# Reading a minibinder interface on a GxxExxY protein

A glutamine sits on a loop of our target, the GxxExxY protein from Hyphomicrobiales, where it forms hydrogen bonds with the backbone of a 63-residue minibinder. Nearby helices present leucines, arginines and a histidine.

Target: MTLRLLHLRGLIETARLDLSTEKATQADIEALFTARLQPGSIIREARLSAADIPDFLVGDVVVEVKIGGSAAEILRQLDRYAQHDRVGSLLLVTNVPMRLPQAIRGKPAAVARLGVSWI

Starting binder: MIKWNRETLSKKDLELAFRYFMRLLRKNIPGGDKFSKKEINKMFDDFLKDYKPVKGLEKELNQ

Computed backbone of the complex, before any changes:
């Protein structure tokens, strides 16, 4: 769902998150989502397959956190997630200065940029 | 644990949920007049699947 994707992006972009490690950022996002979304909406480390385990699945939205890293490898990972029927859209949460196409395999994709809202 | 939906949300909480939803829609999707009432209701039903009442939301929305 496009609006769910944008809602989650908005929550993350207005939050003050610990960016010291991916695990710290993931923990803060989990707390944020738990405070704003109903229980059971959030699947942590959702197993799409043995090899494809996004950080979060909220409804049909994949949420993946990347602190640092290669834009090309991040996009390839999101492309793998987009293959799964359970995935309706993708949210990348990152401090990497990169862009996503508006859709990956026909599924809406967006970036939540970390640290931007505090500059 | 309570499951929040149109049946379990109070009328006040449902109104607040819709105000919040419409604010998100208008902020993030320019040209909101291109959605029919039927489309907006379907989008709102989807939004509610993850929604729970948020303390202080009315104060936030009245700004």
């Amino acid at each position: 769902m496009t609006l769910r994707l944008l809602h989650l992006r908005g929550l993350i972009e207005t939050a003050r998150l610990d960016l010291s490690t991916e695990k710290a950022t993931q923990a803060d996002i989990e707390a944020l989502f738990t405070a704003r979304l109903q229980p059971g909406s959030i699947i942590r480390e959702a197993r799409l397959s043995a090899a494809d385990i996004p950080d979060f699945l909220v409804g049909d939205v994949v949420v993946e956190v990347k602190i640092g890293g290669s834009a090309a490898e991040i996009l390839r990972q999101l492309d793998r997630y987009a293959q799964h029927d359970r995935v309706g859209s993708l949210l990348l949460v990152t401090n990497v200065p990169m862009r996503l196409p508006q859709a990956i395999r026909g599924k809406p994709a967006a970036v939540a940029r970390l640290g931007v809202s505090w500059i | 644990m309570i499951k929040w939906n149109r049946e379990t949300l109070s009328k006040k909480d449902l109104e607040l949920a819709f105000r919040y939803f419409m604010r998100l829609l208008r902020k993030n999707i320019p040209g909101g007049d291109k959605f029919s009432k039927k489309e907006i209701n379907k989008m709102f039903d989807d939004f509610l699947k993850d929604y729970k009442p948020v303390k202080g939301l009315e104060k936030e929305l009245n700004q």

That glutamine is the target's Q38. Each trial below alters the binder and compares it with the reference, the best design so far. All structures and outcomes are computed, and none is confirmed by experiment.

## 1. L48->K

Binder L48, in helix 2, hydrogen-bonds to target Q38 through its backbone. Would L48->K make a stronger or a weaker candidate?

Weaker, the prediction suggests, and no reliable pose emerges. Lysine offers the same backbone, so leucine's hydrophobic side chain may help hold that backbone in place.

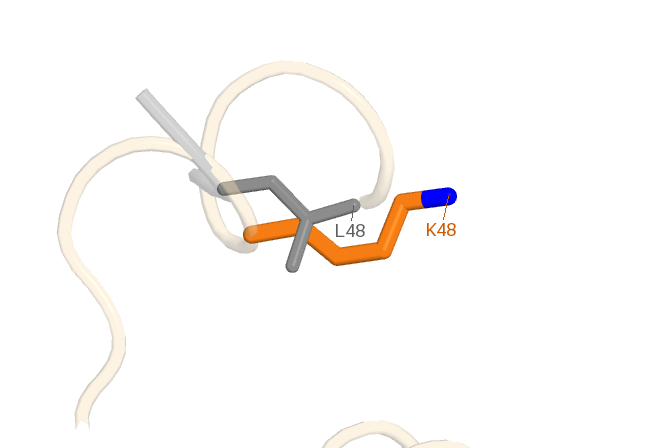
L48->K, with the old side chain gray and the new one orange; target residues, blue in other close-ups, are too distant to draw. The close-ups each come from a single predicted structure, whose polar contacts are dashed; some don't hold up in repeat predictions, and the text doesn't count them.

## 2. Y20->Q

In helix 1, binder Y20 rests against target H7 and hydrogen-bonds to H7 and R36. Does Y20->Q make a better or a worse binder?

A worse one, as modelled, with an uncertain placement. Glutamine can form hydrogen bonds, but probably lacks the reach and flat surface of the ring.

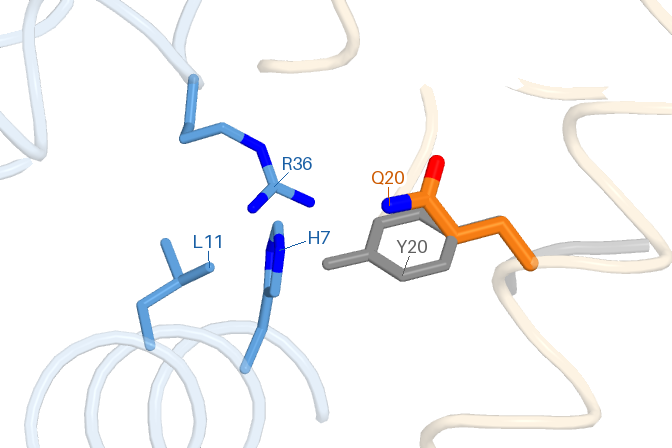
Y20->Q with target H7, L11 and R36.

## 3. D46->E and K52->R

Binder D46, in helix 2, grazes target R4. The binder's loop residue K52 hydrogen-bonds to the backbone of target T34 and lies along A35 through Q38. Would D46->E with K52->R bind more weakly or more strongly?

Far more strongly, by prediction, and the pair enters the reference. E46 makes no lasting contact, while R52 keeps lysine's contacts except Q38. Elsewhere, binder N28 gains a hydrogen bond to target R9, while Y20 loses its bond to target H7 and D50 its bond to target S41. Arginine's broad tip may suit this spot, but this trial cannot divide the credit.

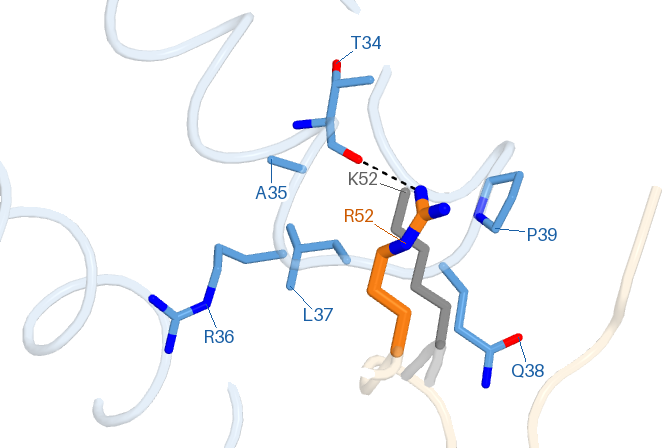
K52->R with target T34 through P39.

## 4. D50->Q

Binder D50, in helix 2, leans on target R4, forms a salt bridge with it, and shares a backbone-to-backbone hydrogen bond with Q38. Is binding enhanced by D50->Q?

No, predicted binding is greatly diminished, and the pose becomes unreliable. A neutral amide cannot form the salt bridge, which is the likely cost.

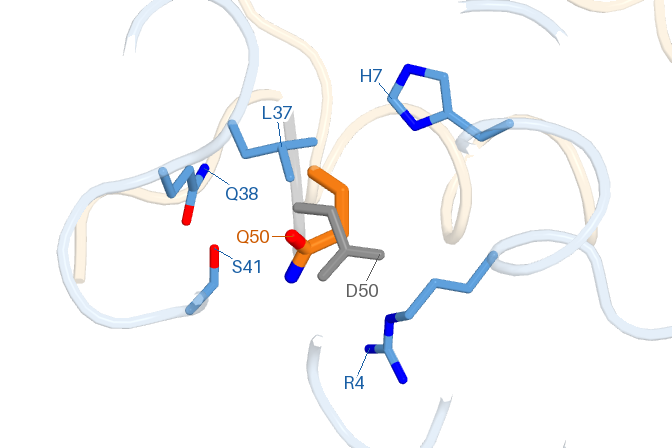
D50->Q with target R4, H7, L37, Q38 and S41.

## 5. D33->N and Y51->F

Both positions lie in binder loops. D33 has no steady target partner, and Y51's backbone hydrogen-bonds to target Q38. Does the variant with D33->N and Y51->F bind more tightly?

No, computed binding is weaker. N33 remains unengaged and F51 keeps the backbone bond, so the contacts explain nothing here, and either substitution could be responsible.

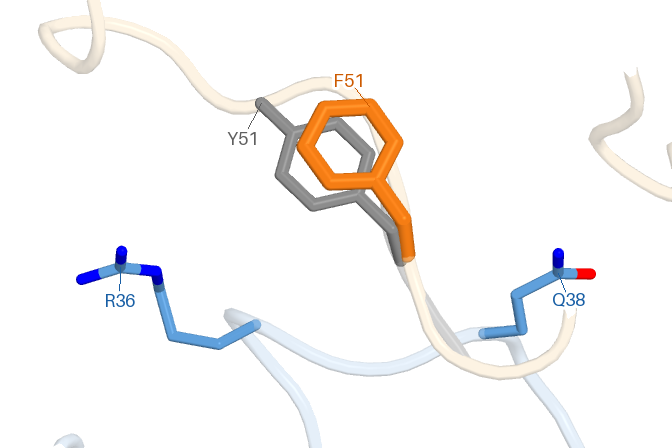
Y51->F with target R36 and Q38.

## 6. E60->R

In the reference, binder E60 reaches from helix 3 to form a salt bridge with target R36. Would E60->R be a stronger or a weaker candidate?

Much weaker, according to the prediction, which finds no convincing pose. Placing one arginine opposite another probably turns attraction into repulsion.

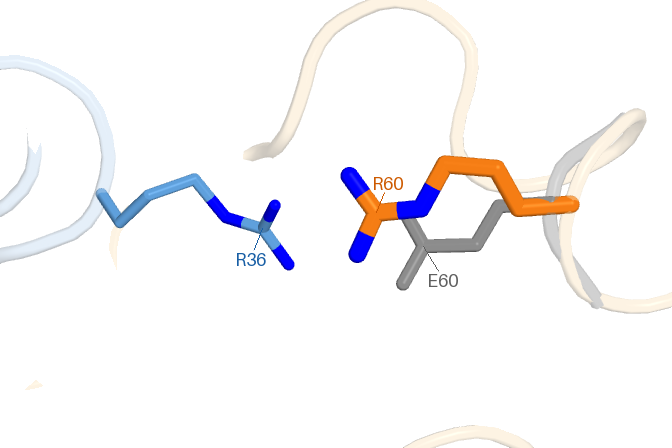
E60->R laid onto the reference pose, with target R36.

## 7. M43->A and F47->A

Along binder helix 2, M43 touches target L3 and F47 presses against target H7. Do M43->A and F47->A make the binder better or worse?

Far worse, as computed, with no dependable placement. Two alanines probably leave too little surface to cover the target helix, though their separate effects are unknown.

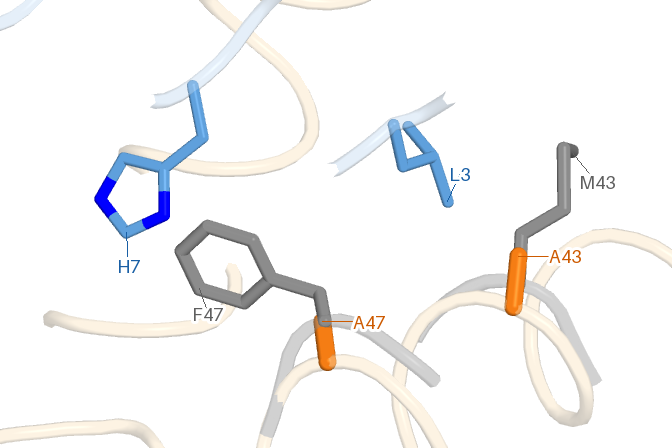
M43->A and F47->A laid onto the reference pose, with target L3 and H7.

## 8. E60->Y

Back in helix 3, binder E60 pairs with target R36. Would E60->Y weaken or strengthen binding?

It is expected to weaken it greatly, and the pose is unresolved. Tyrosine is neutral, so repulsion cannot explain both results at this position. The missing negative charge is the likelier common cause.

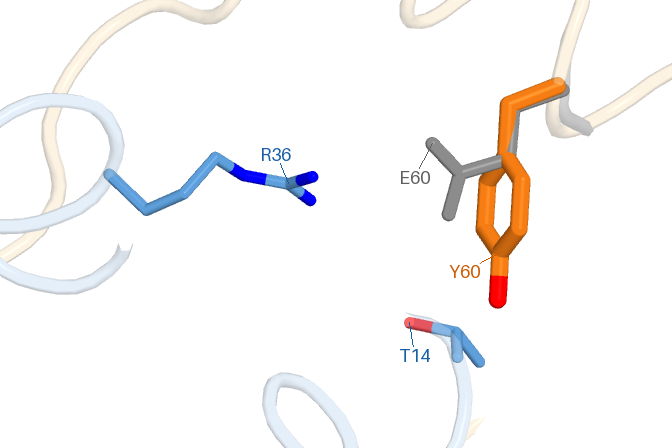
E60->Y laid onto the reference pose, with target T14 and R36.

## 9. Y51->N and V54->K

Binder Y51 bonds through its backbone to target Q38, while V54, in the same loop, sits against target R36. Is binding enhanced by Y51->N with V54->K?

No, modelled binding falls sharply, leaving no trustworthy pose. Lysine may repel R36, and asparagine may support the loop less well than a ring, but the effects are entangled here.

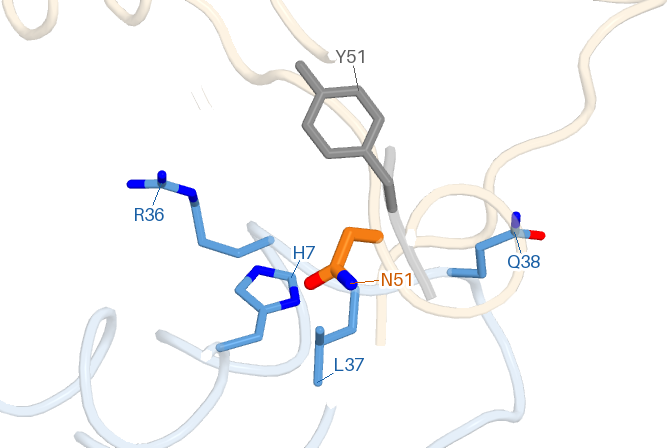
Y51->N laid onto the reference pose, with target H7, R36, L37 and Q38.

## 10. G32->V

Binder G32 lies in a loop without a persistent target contact. Does the G32->V variant bind more tightly?

Yes, it is predicted to, and it becomes the reference. V32 has no steady partner either, so contacts do not explain the gain. Valine allows fewer backbone shapes than glycine and may stiffen the loop.

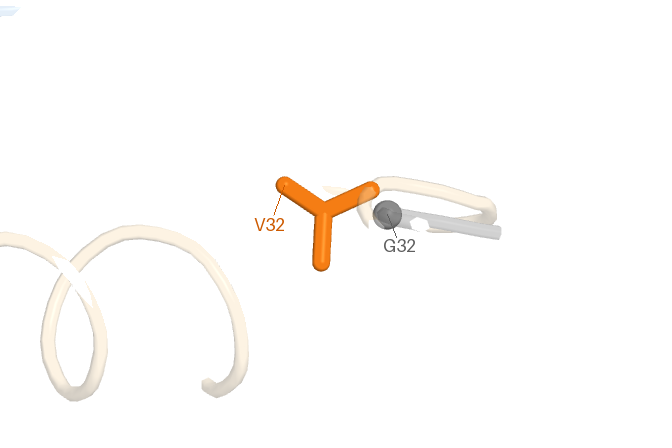
G32->V, with no target residue near enough to draw.

## 11. W4->F

Binder W4, in the opening loop, makes a backbone hydrogen bond to target Q38. Would W4->F give a stronger or a weaker candidate?

Neither; the two look about equivalent in the prediction, so W4 stays. F4 keeps the bond and nestles against target Q38 and P39, while binder K49 loses its bond to Q38. A smaller ring seems sufficient.

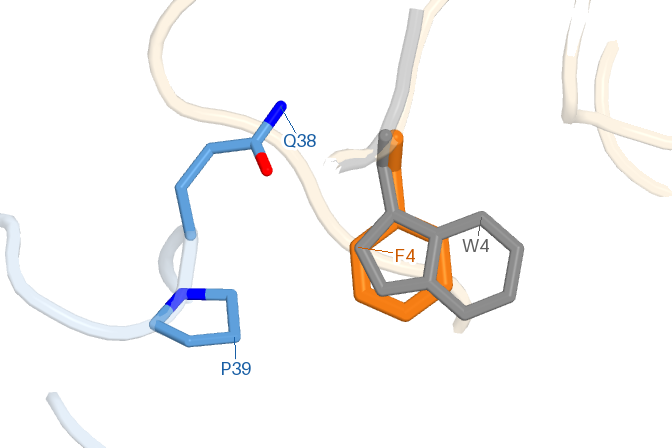
W4->F with target Q38 and P39.

## 12. K49->A

Binder K49, in helix 2, also hydrogen-bonds to target Q38 through its backbone. Does K49->A make a better or a worse binder?

A much worse one, by prediction. Yet A49 keeps the bond, and binder W4 gains packing against Q38. The contacts leave the drop unexplained; lysine may have a role within the binder itself.

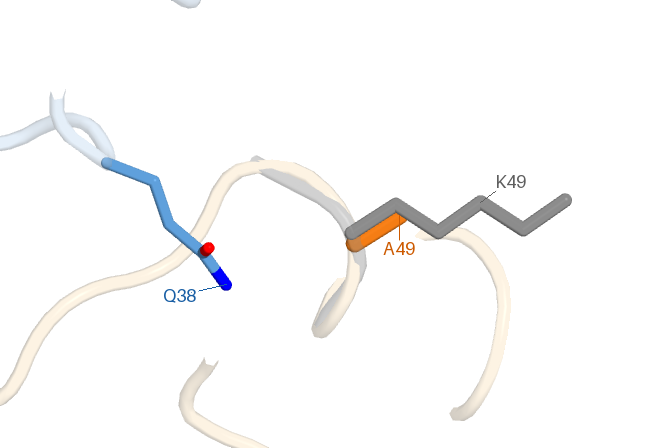
K49->A with target Q38.

## 13. D50->R

Binder D50 pairs its charge with target R4 and its backbone with target Q38. Would D50->R bind more weakly or more strongly?

Far more weakly, as modelled, without a settled pose. Neutral and positive replacements both fare badly, which suggests that R4 needs an acidic partner.

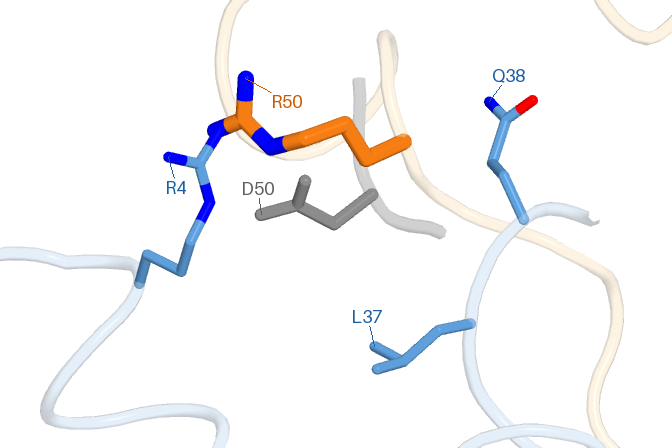
D50->R laid onto the reference pose, with target R4, L37 and Q38.

## 14. Y51->N

Binder Y51, with its backbone bond to target Q38, now changes alone. Is binding enhanced by Y51->N?

No, computed binding is greatly diminished and the placement is uncertain. This substitution is therefore costly even without V54->K. Tyrosine's side chain may brace the loop that presents its backbone to Q38.

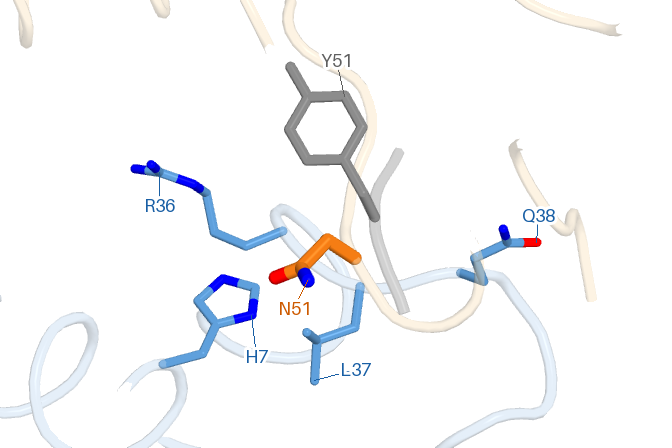
Y51->N alone, laid onto the reference pose, with target H7, R36, L37 and Q38.

## 15. R52->K

Binder R52 hydrogen-bonds to the backbone of target T34 and lies across A35, R36 and L37. Does R52->K tighten binding?

No, predicted binding is weaker, although lysine keeps those contacts and both it and binder W4 gain packing against target Q38. With E46 unchanged, this isolates a benefit from arginine, perhaps better hydrogen-bond geometry.

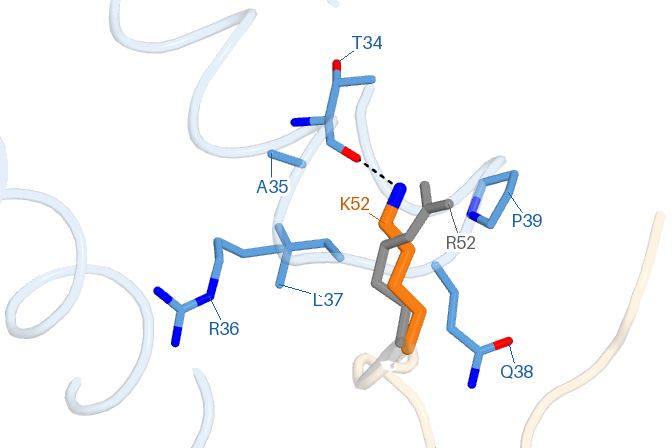
R52->K with target T34 through P39.

## 16. L25->I

Binder L25, in helix 1, only brushes target L3. Would L25->I be a stronger or a weaker candidate?

Stronger, the prediction says, and it becomes the reference. I25 touches L3 just as lightly, while binder W4 now rests against target Q38. The different branching may adjust the binder's internal packing, but the local contacts offer no clear reason.

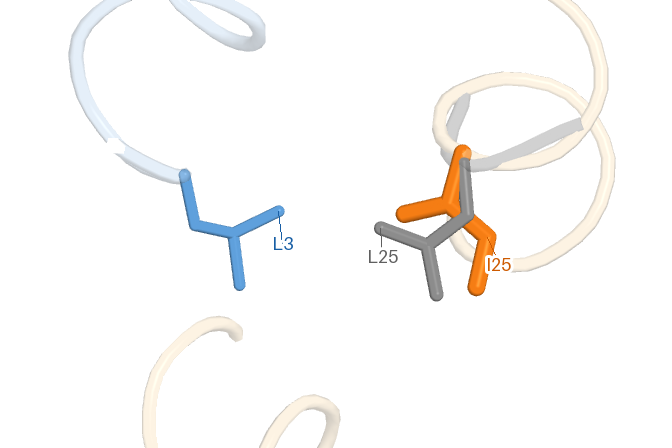
L25->I with target L3.

## 17. V54->M

The binder's loop residue V54 sits against target R36. Does V54->M make the binder better or worse?

Far worse, as computed. M54 still touches R36, while binder R52 gains a backbone-to-backbone bond with R36 and loses its packing against target A35. The longer side chain may shift the loop unfavorably.

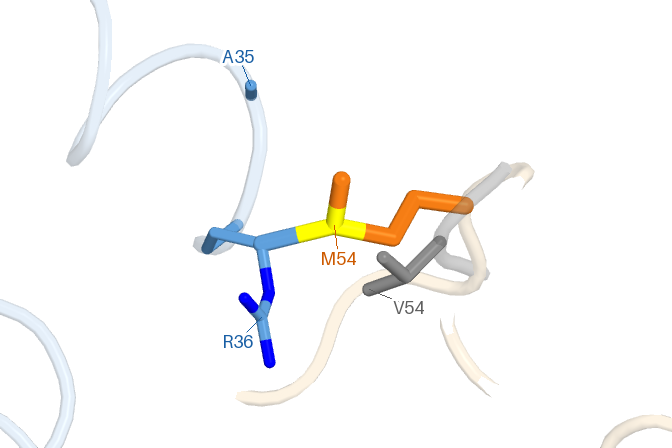
V54->M with target A35 and R36.

## What this target wants

The best design comes from trial 16. It carries L25->I, G32->V, D46->E and K52->R, and is predicted to bind far better than the start, with a confidently modelled interface.

Final binder: MIKWNRETLSKKDLELAFRYFMRLIRKNIPGVDKFSKKEINKMFDEFLKDYRPVKGLEKELNQ

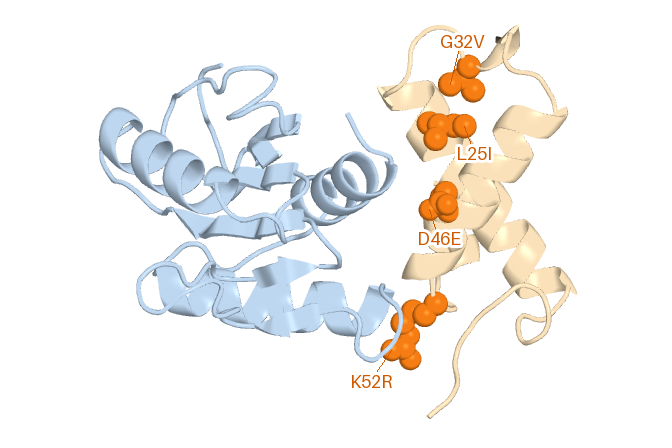
The final complex, with the target pale blue, the binder pale orange and side chains that differ from the start as orange spheres.

The predictions favor acidic side chains at binder positions 50 and 60, facing target R4 and R36. They also favor bulk against the target helix bearing L3, L6 and H7: tyrosine at binder position 20, and M43 and F47, tested only as a pair. Binder F21, L24, N28 and I29 complete that surface.

Target Q38 is held largely by the backbone of binder residues 4, 48, 50 and 51, yet side chains in this region still matter. The predictions prefer L48, K49, Y51, arginine at 52 and compact valine at 54, and accept either tryptophan or phenylalanine at 4. They also favor I25 and V32, despite little or no target contact.

They disfavor neutralizing or reversing the two acids, trading tyrosine rings for small amides, trimming helix 2 side chains to alanine, and lengthening position 54.